Engineer: The target is a GRAM domain-containing protein from Nitrososphaeria: MDKTSSSSNKEKNVLFEDCSEDTLKSGILTLTNRKLAFEKTKGRIATLSKELLGEKIEFELKDIAQARSEGRIIKKLVIELNNSNNTYKFGVMNPGNWVKEIKLQIEDQNKGSS

The starting design is a 78-residue minibinder: SEARLARLYRNLRRAIENAGSSPKDLAAKNFLKDVFFEIVIADDDDEHVDEKERKLMRKLEKLARKFGKQYADKVLNQ

In silico complex, binder last:
């Protein structure tokens, strides 16, 4: 059988931050060179050695149609998907920086297609 | 008002980003980060702007009591 962890060696964290999402609430948002991942957390739950809350939502970069910083009072990171009408809004410290980095990683992937 | 709340949110972010490195400065920074996540990140669109502003003002008053007025002034006065 093939290795169970064969794809993780090339993946690098670009951004990593405590966040919220309007529906899923508190979690951790991670951008890598391959994906954007939300991992739901419980507030004070620190014993994650065996299981996180078991909820991790991943968006492959190719599936992201648009990343925007939107808001009238406070700006949030808005993610729209290509293959879904679903829209996710993440509360992060600096949504504009997240948009910039997400676009750079998407652009880097697209340049690799020759 | 929405304009005032938006300005307070920007000042809060700036205070966190520009925080000093002394032990007291770091403790105040962590308090400000908790305020930002509680008020801004964990909050819902269902709450009125006035309630969000009142919550923020109460948190800033607590910050001033715990760490000194100068820390709250960075958010209020800029």
């Amino acid at each position: 059988m093939d290795k169970t962890s064969s794809s993780s060696n090339k993946e690098k964290n670009v951004l990593f931050e405590d966040c919220s999402e309007d529906t899923l609430k508190s979690g951790i948002l991670t951008l890598t060179n391959r994906k954007l991942a939300f991992e739901k957390t419980k507030g004070r739950i620190a014993t994650l050695s065996k299981e996180l809350l078991g909820e991790k939502i991943e968006f492959e970069l190719k599936d992201i149609a648009q990343a925007r910083s939107e808001g009238r009072i406070i700006k949030k990171l808005v993610i729209e998907l290509n293959n879904s009408n679903n829209t996710y809004k993440f509360g992060v410290m600096n949504p504009g920086n997240w948009v910039k980095e997400i676009k750079l990683q998407i652009e880097d992937q697209n340049k690799g297609s020759s | 008002s929405e304009a005032r709340l938006a300005r307070l949110y920007r000042n809060l972010r700036r205070a966190i980003e520009n925080a000093g490195s002394s032990p007291k400065d770091l403790a105040a920074k962590n308090f400000l980060k908790d305020v930002f996540f509680e008020i801004v990140i964990a909050d819902d669109d269902d709450e009125h702007v006035d309630e969000k502003e009142r919550k923020l003002m109460r948190k800033l008053e607590k910050l001033a009591r715990k760490f000194g007025k100068q820390y709250a002034d960075k958010v209020l006065n800029q």

How does it sit?

Analyst: Every structure and binding effect here is computed rather than measured, and may be mistaken. In the binder's first helix, Glu2, Leu5, Ala6 and Tyr9 gather around target Ile73, with Tyr9 also reaching Ile74 in the same loop. Binder Arg13 and Ile16 rest on Met93 in another target loop. From the second helix, Phe36 meets target Met93, Phe37 meets Asp18 and Val40 meets Ile74. Binder Ile41 lies against target Cys19, Ser20, Gly91 and Val92, with a backbone hydrogen bond to Ser20.

Engineer: In the first round, how does E2W with F36L stack up against the start?

Analyst: Behind it on predicted binding. Binder Glu2 and Phe36 originally touch target Ile73 and Met93 respectively, but the variant cannot be placed reliably. Its contacts are therefore unknown, and neither substitution can be blamed alone.

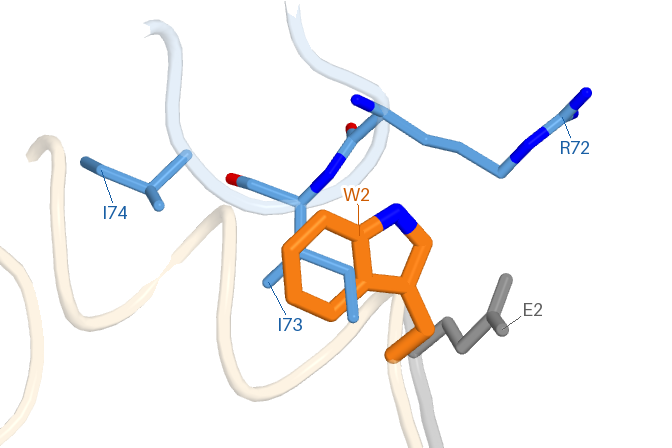
E2W laid onto the earlier pose near target Arg72, Ile73 and Ile74, with the old side chain gray, the new one orange and target residues blue. Throughout, dashed lines are the polar contacts of just the one model drawn; the text follows the consensus of the predictions, so the two can differ.

Engineer: Does A6Y make a stronger binder or a weaker one?

Analyst: A stronger one by prediction, and it becomes the running best. Both side chains touch target Ile73, but the ring probably covers more of that hydrophobic residue. The pose shifts too: binder Lys33 gains a salt bridge to target Asp18 and Val40 a backbone hydrogen bond to target Lys76, while Ile41 loses its bond to target Ser20.

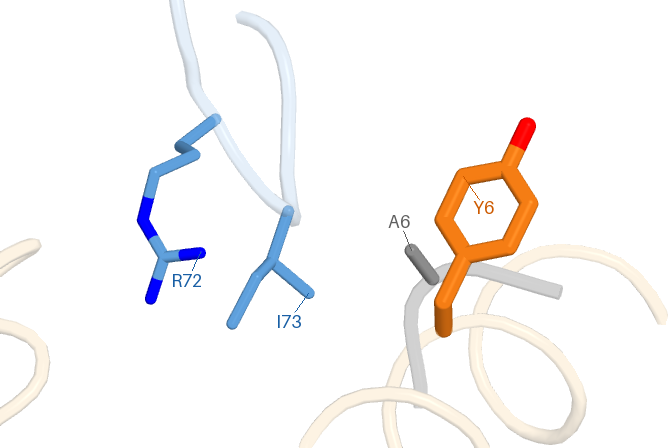
A6Y beside target Arg72 and Ile73.

Engineer: How does V40F affect the thermodynamic favourability of binding?

Analyst: It is predicted to go down, so valine stays. Phenylalanine still meets target Ile74 but gives up valine's packing and backbone bond with Lys76. As the binder shifts, Ile41 regains its bond to target Ser20, but Leu5 leaves target Ile73 and the Lys33 salt bridge breaks. The ring may be hard to accommodate in this setting.

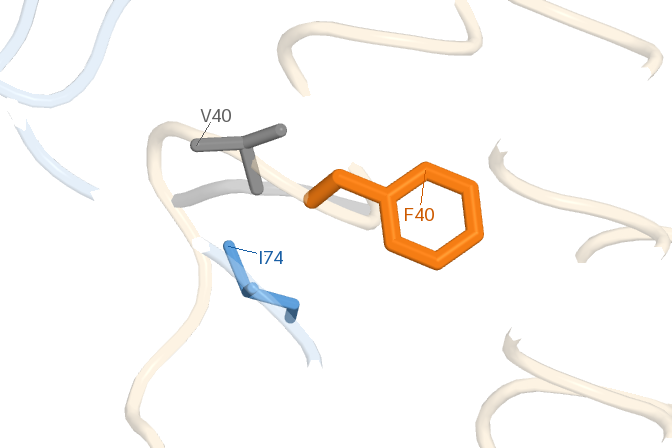
V40F beside target Ile74, with the old binder laid onto the new pose.

Engineer: Up, down or flat: what does V40F with D44G do to binding?

Analyst: Up, as modelled, and both carry forward. Phe40 again meets target Ile74. In the binder's loop, Asp44 has no lasting contact, whereas Gly44 grazes target Ile74 and Lys76. The pose shifts, adding hydrogen bonds from binder Tyr9 to the target's Lys75 backbone and from binder Glu17 to target Asn94. Since V40F alone loses ground, glycine makes the difference, perhaps by letting the loop flex around the ring.

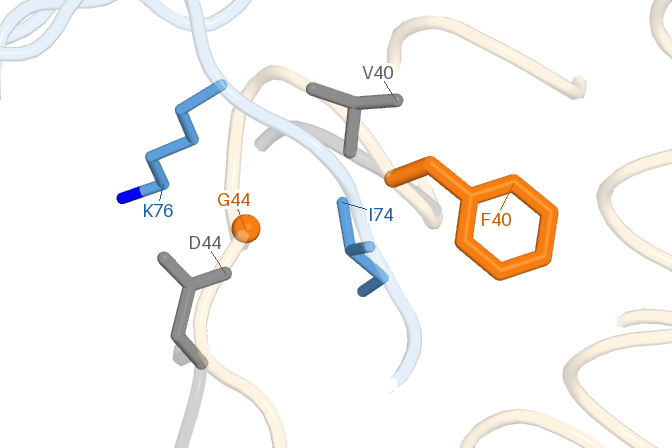
V40F and D44G near target Ile74 and Lys76, with the old binder laid onto the new pose.

Engineer: Where does K33I with G44I stand against the running best?

Analyst: Behind it in predicted binding. Position 33 loses its faint touch on target Met93, while Ile44 settles against target Lys76, and binder Glu17 loses its bond to target Asn94. A branched residue might restrict the loop, though the two effects cannot be separated.

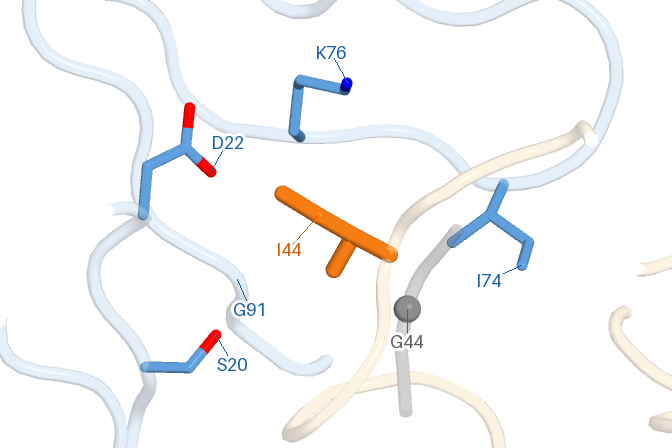
G44I among target Ser20, Asp22, Ile74, Lys76 and Gly91.

Engineer: Which describes F37K with K52F, stronger or weaker?

Analyst: Weaker, by prediction. Lys37 forms a salt bridge with target Asp18 but lacks phenylalanine's contact with Cys19. In the binder's third helix, Phe52 touches target Ile74 just as lysine does. Pairing charges means shedding water, so the bridge may not repay the lost packing.

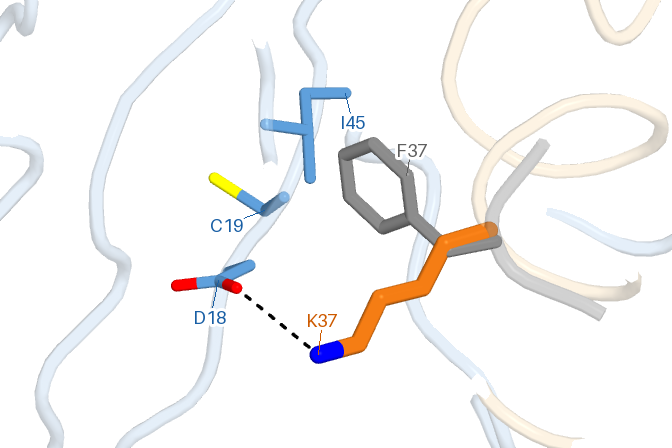
F37K near target Asp18, Cys19 and Ile45.

Engineer: What happens to the favourability of binding with Y9W?

Analyst: It falls steeply in the prediction. Tryptophan keeps the contact with target Ile74 but loses tyrosine's hydrogen bond to the Lys75 backbone. The pose moves, separating binder Leu5 from target Ile73 and breaking bonds from binder Glu17 to target Asn94 and binder Asp46 to the target's Ile73 backbone. The double ring is probably too bulky here.

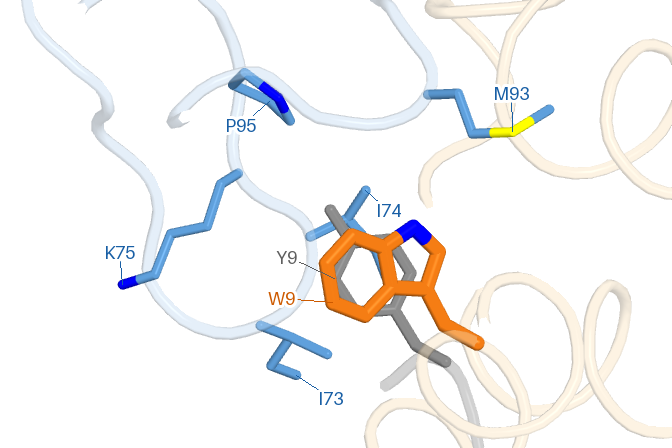
Y9W among target Ile73, Ile74, Lys75, Met93 and Pro95.

Engineer: And Y9W with D45A: up, down or flat?

Analyst: Predicted binding is far down. Trp9 again touches target Ile74 without bonding to Lys75, and Ala45 drops aspartate's light contact with target Ile74. Trimming this loop side chain does not rescue the tryptophan.

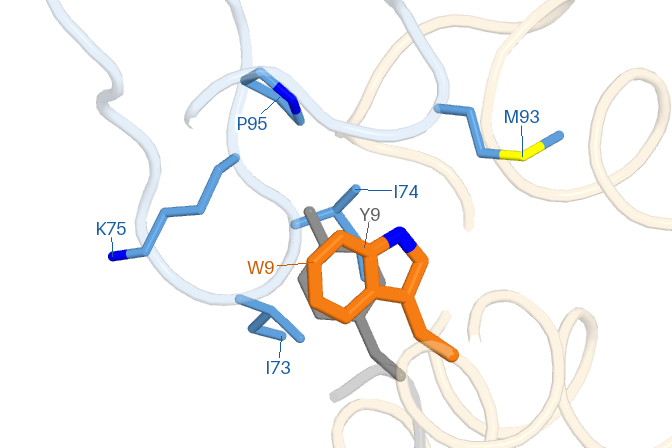
Y9W, from the variant with D45A, near target Ile73, Ile74 and Lys75.

Engineer: How does E2L with L5Y compare with the running best?

Analyst: It trails in computed binding. Leu2 keeps contact with target Ile73 but cannot reproduce glutamate's salt bridge to Arg72. Tyr5 leaves target Ile73 and only brushes Ile74. Binder Tyr9 also loses its backbone partner, and Lys52 its contact with target Ile74. Either substitution could be responsible.

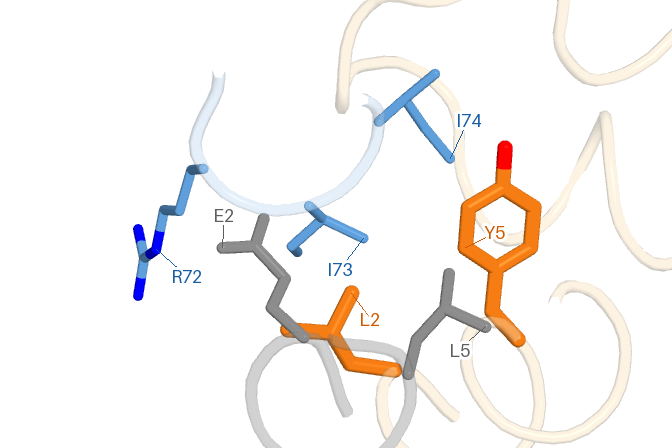
E2L and L5Y beside target Arg72, Ile73 and Ile74.

Engineer: Is L5Q with Y9D a stronger or a weaker binder?

Analyst: It is expected to be much weaker. No dependable pose emerges, so the new contacts are unknown. Binder Leu5 and Tyr9 cover target Ile73 and Ile74, and making both strongly polar plausibly removes that hydrophobic cover.

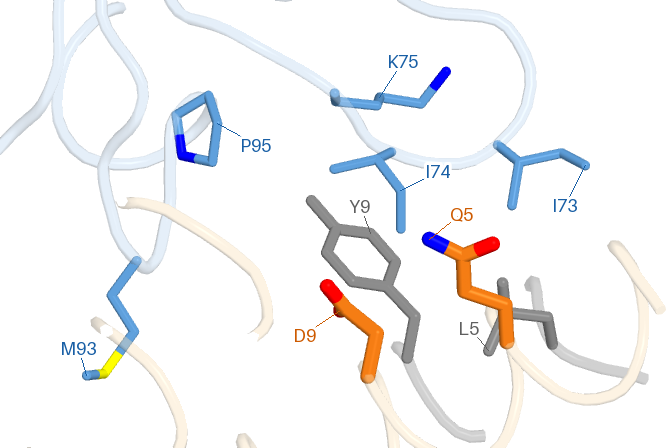
L5Q and Y9D with target Ile73, Ile74, Lys75, Met93 and Pro95.

Engineer: Does binding become more or less favourable with Y9W and I41L?

Analyst: Far less, as modelled. Trp9 abandons target Ile74 and Lys75 and merely skims Met93. Leu41 retains the backbone bond to target Ser20 and the packing on Gly91 and Val92, but loses Cys19. Tryptophan is already costly alone, so leucine's share is unclear.

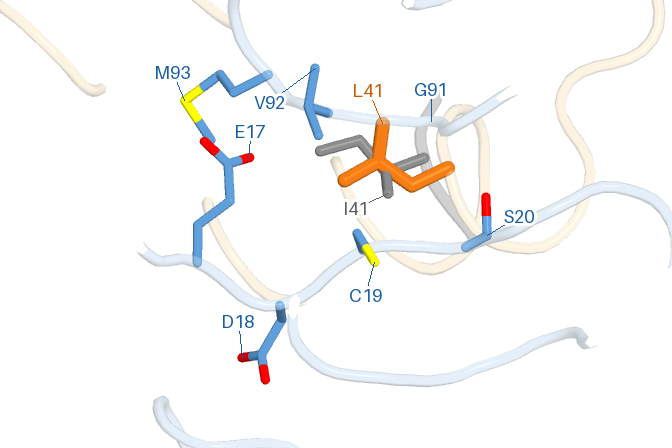
I41L near target Cys19, Ser20, Gly91 and Val92.

Engineer: Up, down or flat for E2D with Y6R?

Analyst: Up in predicted binding, and the pair joins the running best. Asp2 preserves both the salt bridge to target Arg72 and the contact with Ile73. Arg6 lies on target Ile73 as tyrosine does, and adds a hydrogen bond to the Arg72 backbone. Arginine's long stem can pack while its tip bonds, which may explain the gain, although neither substitution is isolated.

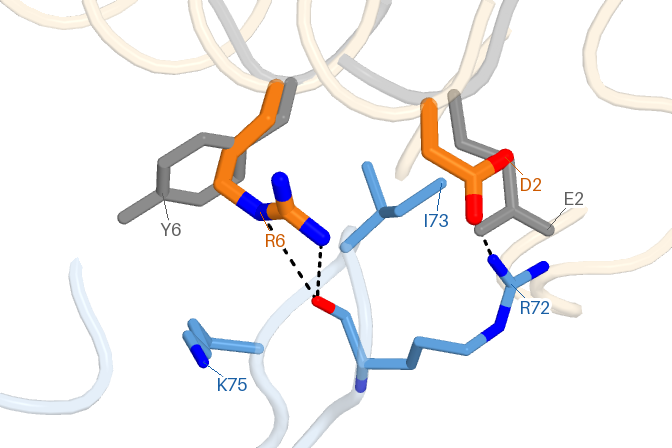
E2D and Y6R beside target Arg72, Ile73 and Lys75.

Engineer: How does Y9Q stack up against that design?

Analyst: Roughly level on predicted binding, so tyrosine stays. Glutamine gives up the packing on target Ile74 and the bond to Lys75, but bonds to the Ile73 backbone instead. Reaching this loop's backbone may matter more than having a ring.

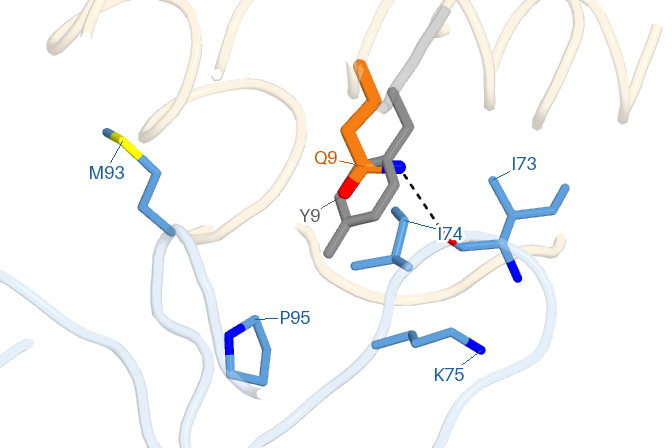
Y9Q among target Ile73, Ile74, Lys75, Met93 and Pro95.

Engineer: Stronger or weaker with I16V and D45E?

Analyst: Much weaker, by prediction. The shorter Val16 still reaches target Met93, and Glu45 loses only a glancing contact with target Ile74. However, binder Asp46 loses its hold on target Arg72 and its bond to the Ile73 backbone, while binder Arg6 comes near the like charge of target Arg72. These conservative substitutions may do their harm indirectly.

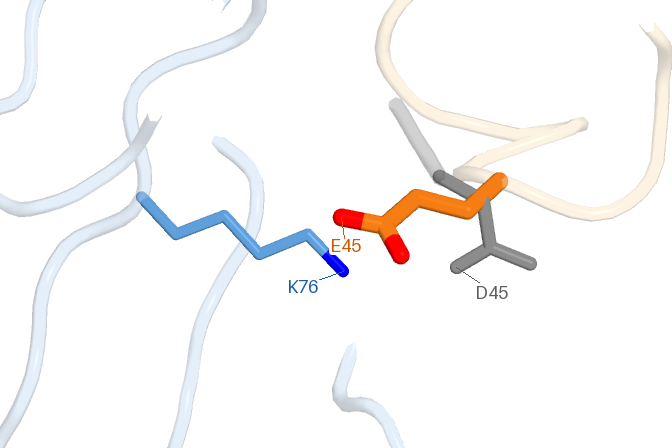
D45E with target Lys76.

Engineer: How do R13A and I41L together affect the favourability of binding?

Analyst: It is computed to drop. Ala13 no longer reaches target Met93 and Asn94, where arginine rests. Leu41 keeps its backbone bond but stops packing against target Cys19 and Ser20. Both arginine's length and isoleucine's branching may help fill the interface.

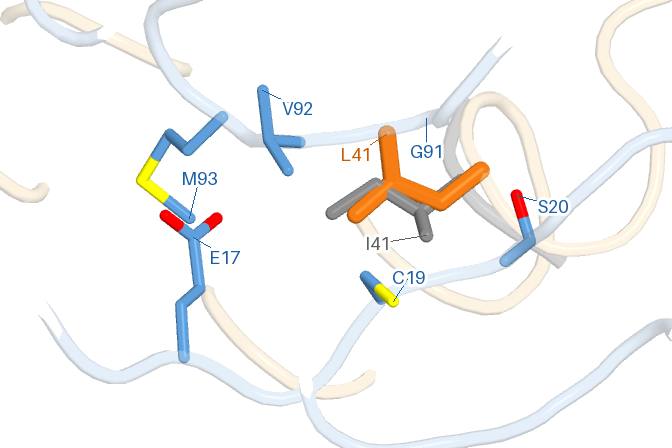
I41L, from the variant with R13A, near target Cys19, Ser20, Gly91 and Val92.

Engineer: Does D46W send binding up, down or leave it flat?

Analyst: Sharply down in the prediction. Binder Asp46 nestles against target Arg72, Ile73 and Ile74 and hydrogen bonds along their backbone, as suits a small carboxylate facing backbone amides. Tryptophan retains only packing on target Ile74. Binder Arg6 and Tyr9 lose their bonds to that loop too, suggesting that Asp46 anchors the surrounding contacts.

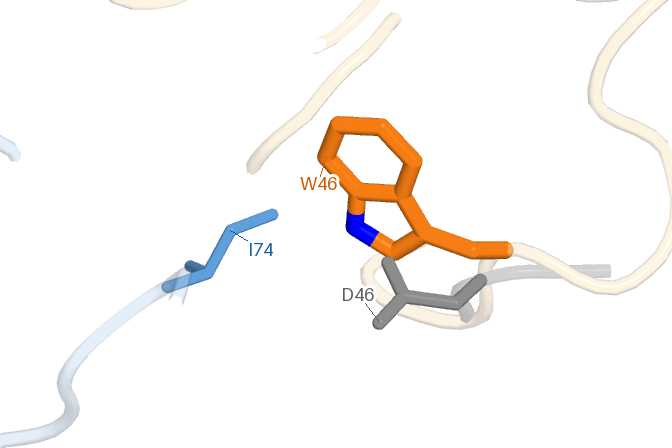
D46W beside target Ile74, with the old binder laid onto the new pose.

Engineer: Where does F36K land relative to the running best?

Analyst: Far behind on expected binding. Binder Phe36 rests on target Met93, whereas the lysine variant has no trustworthy placement. Aromatic rings suit methionine, and a charge probably disrupts that packing or the binder's own fold.

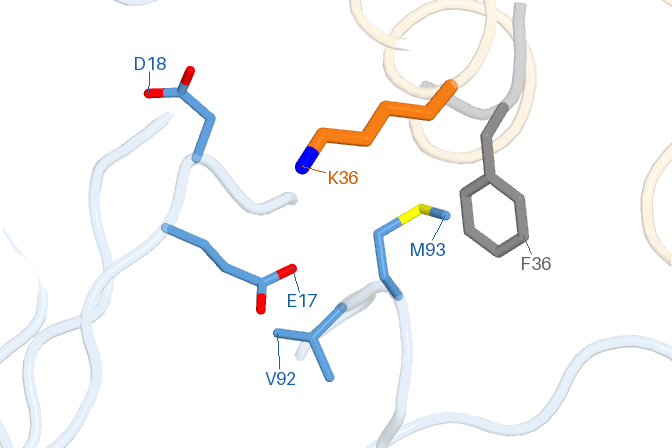
F36K with target Glu17, Asp18, Val92 and Met93.

Engineer: Which design is best overall?

Analyst: The one from the E2D and Y6R round: SDARLRRLYRNLRRAIENAGSSPKDLAAKNFLKDVFFEIFIADGDDEHVDEKERKLMRKLEKLARKFGKQYADKVLNQ

Relative to the start it carries E2D, A6R, V40F and D44G. It is predicted to bind far better, with a confidently modelled interface.

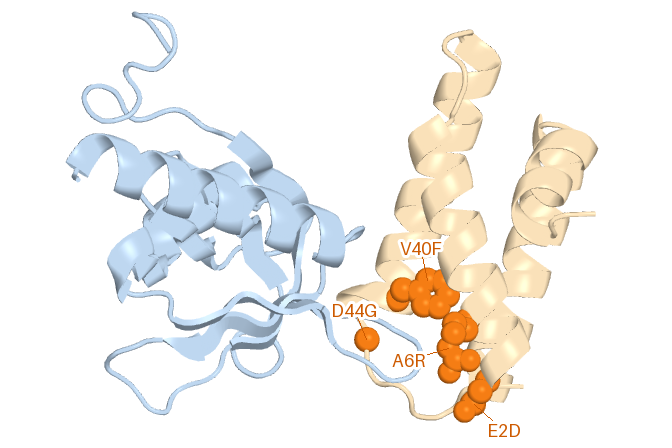
The final complex, with the target pale blue, the binder pale orange and side chains that differ from the start as orange spheres.

Engineer: What does this target want from a binder?

Analyst: The predictions favour covering the hydrophobic side chains of the target's Arg72 to Lys75 loop while hydrogen bonding to its backbone. On the binder, that means aspartate at 46, tyrosine or glutamine at 9, leucine at 5, and an acid at 2 alongside arginine at 6. Phenylalanine at 40 is favoured when accompanied by glycine at 44. Around target Met93, the predictions favour keeping binder Phe36, Ile16 and the long Arg13, with hydrophobic Phe37 and Ile41 against the nearby strands.

They argue against tryptophan at 9 or 46, lysine at 36, and making 5 and 9 strongly polar together. Even small substitutions call for caution if they disturb binder Asp46, and a new salt bridge need not make up for lost packing.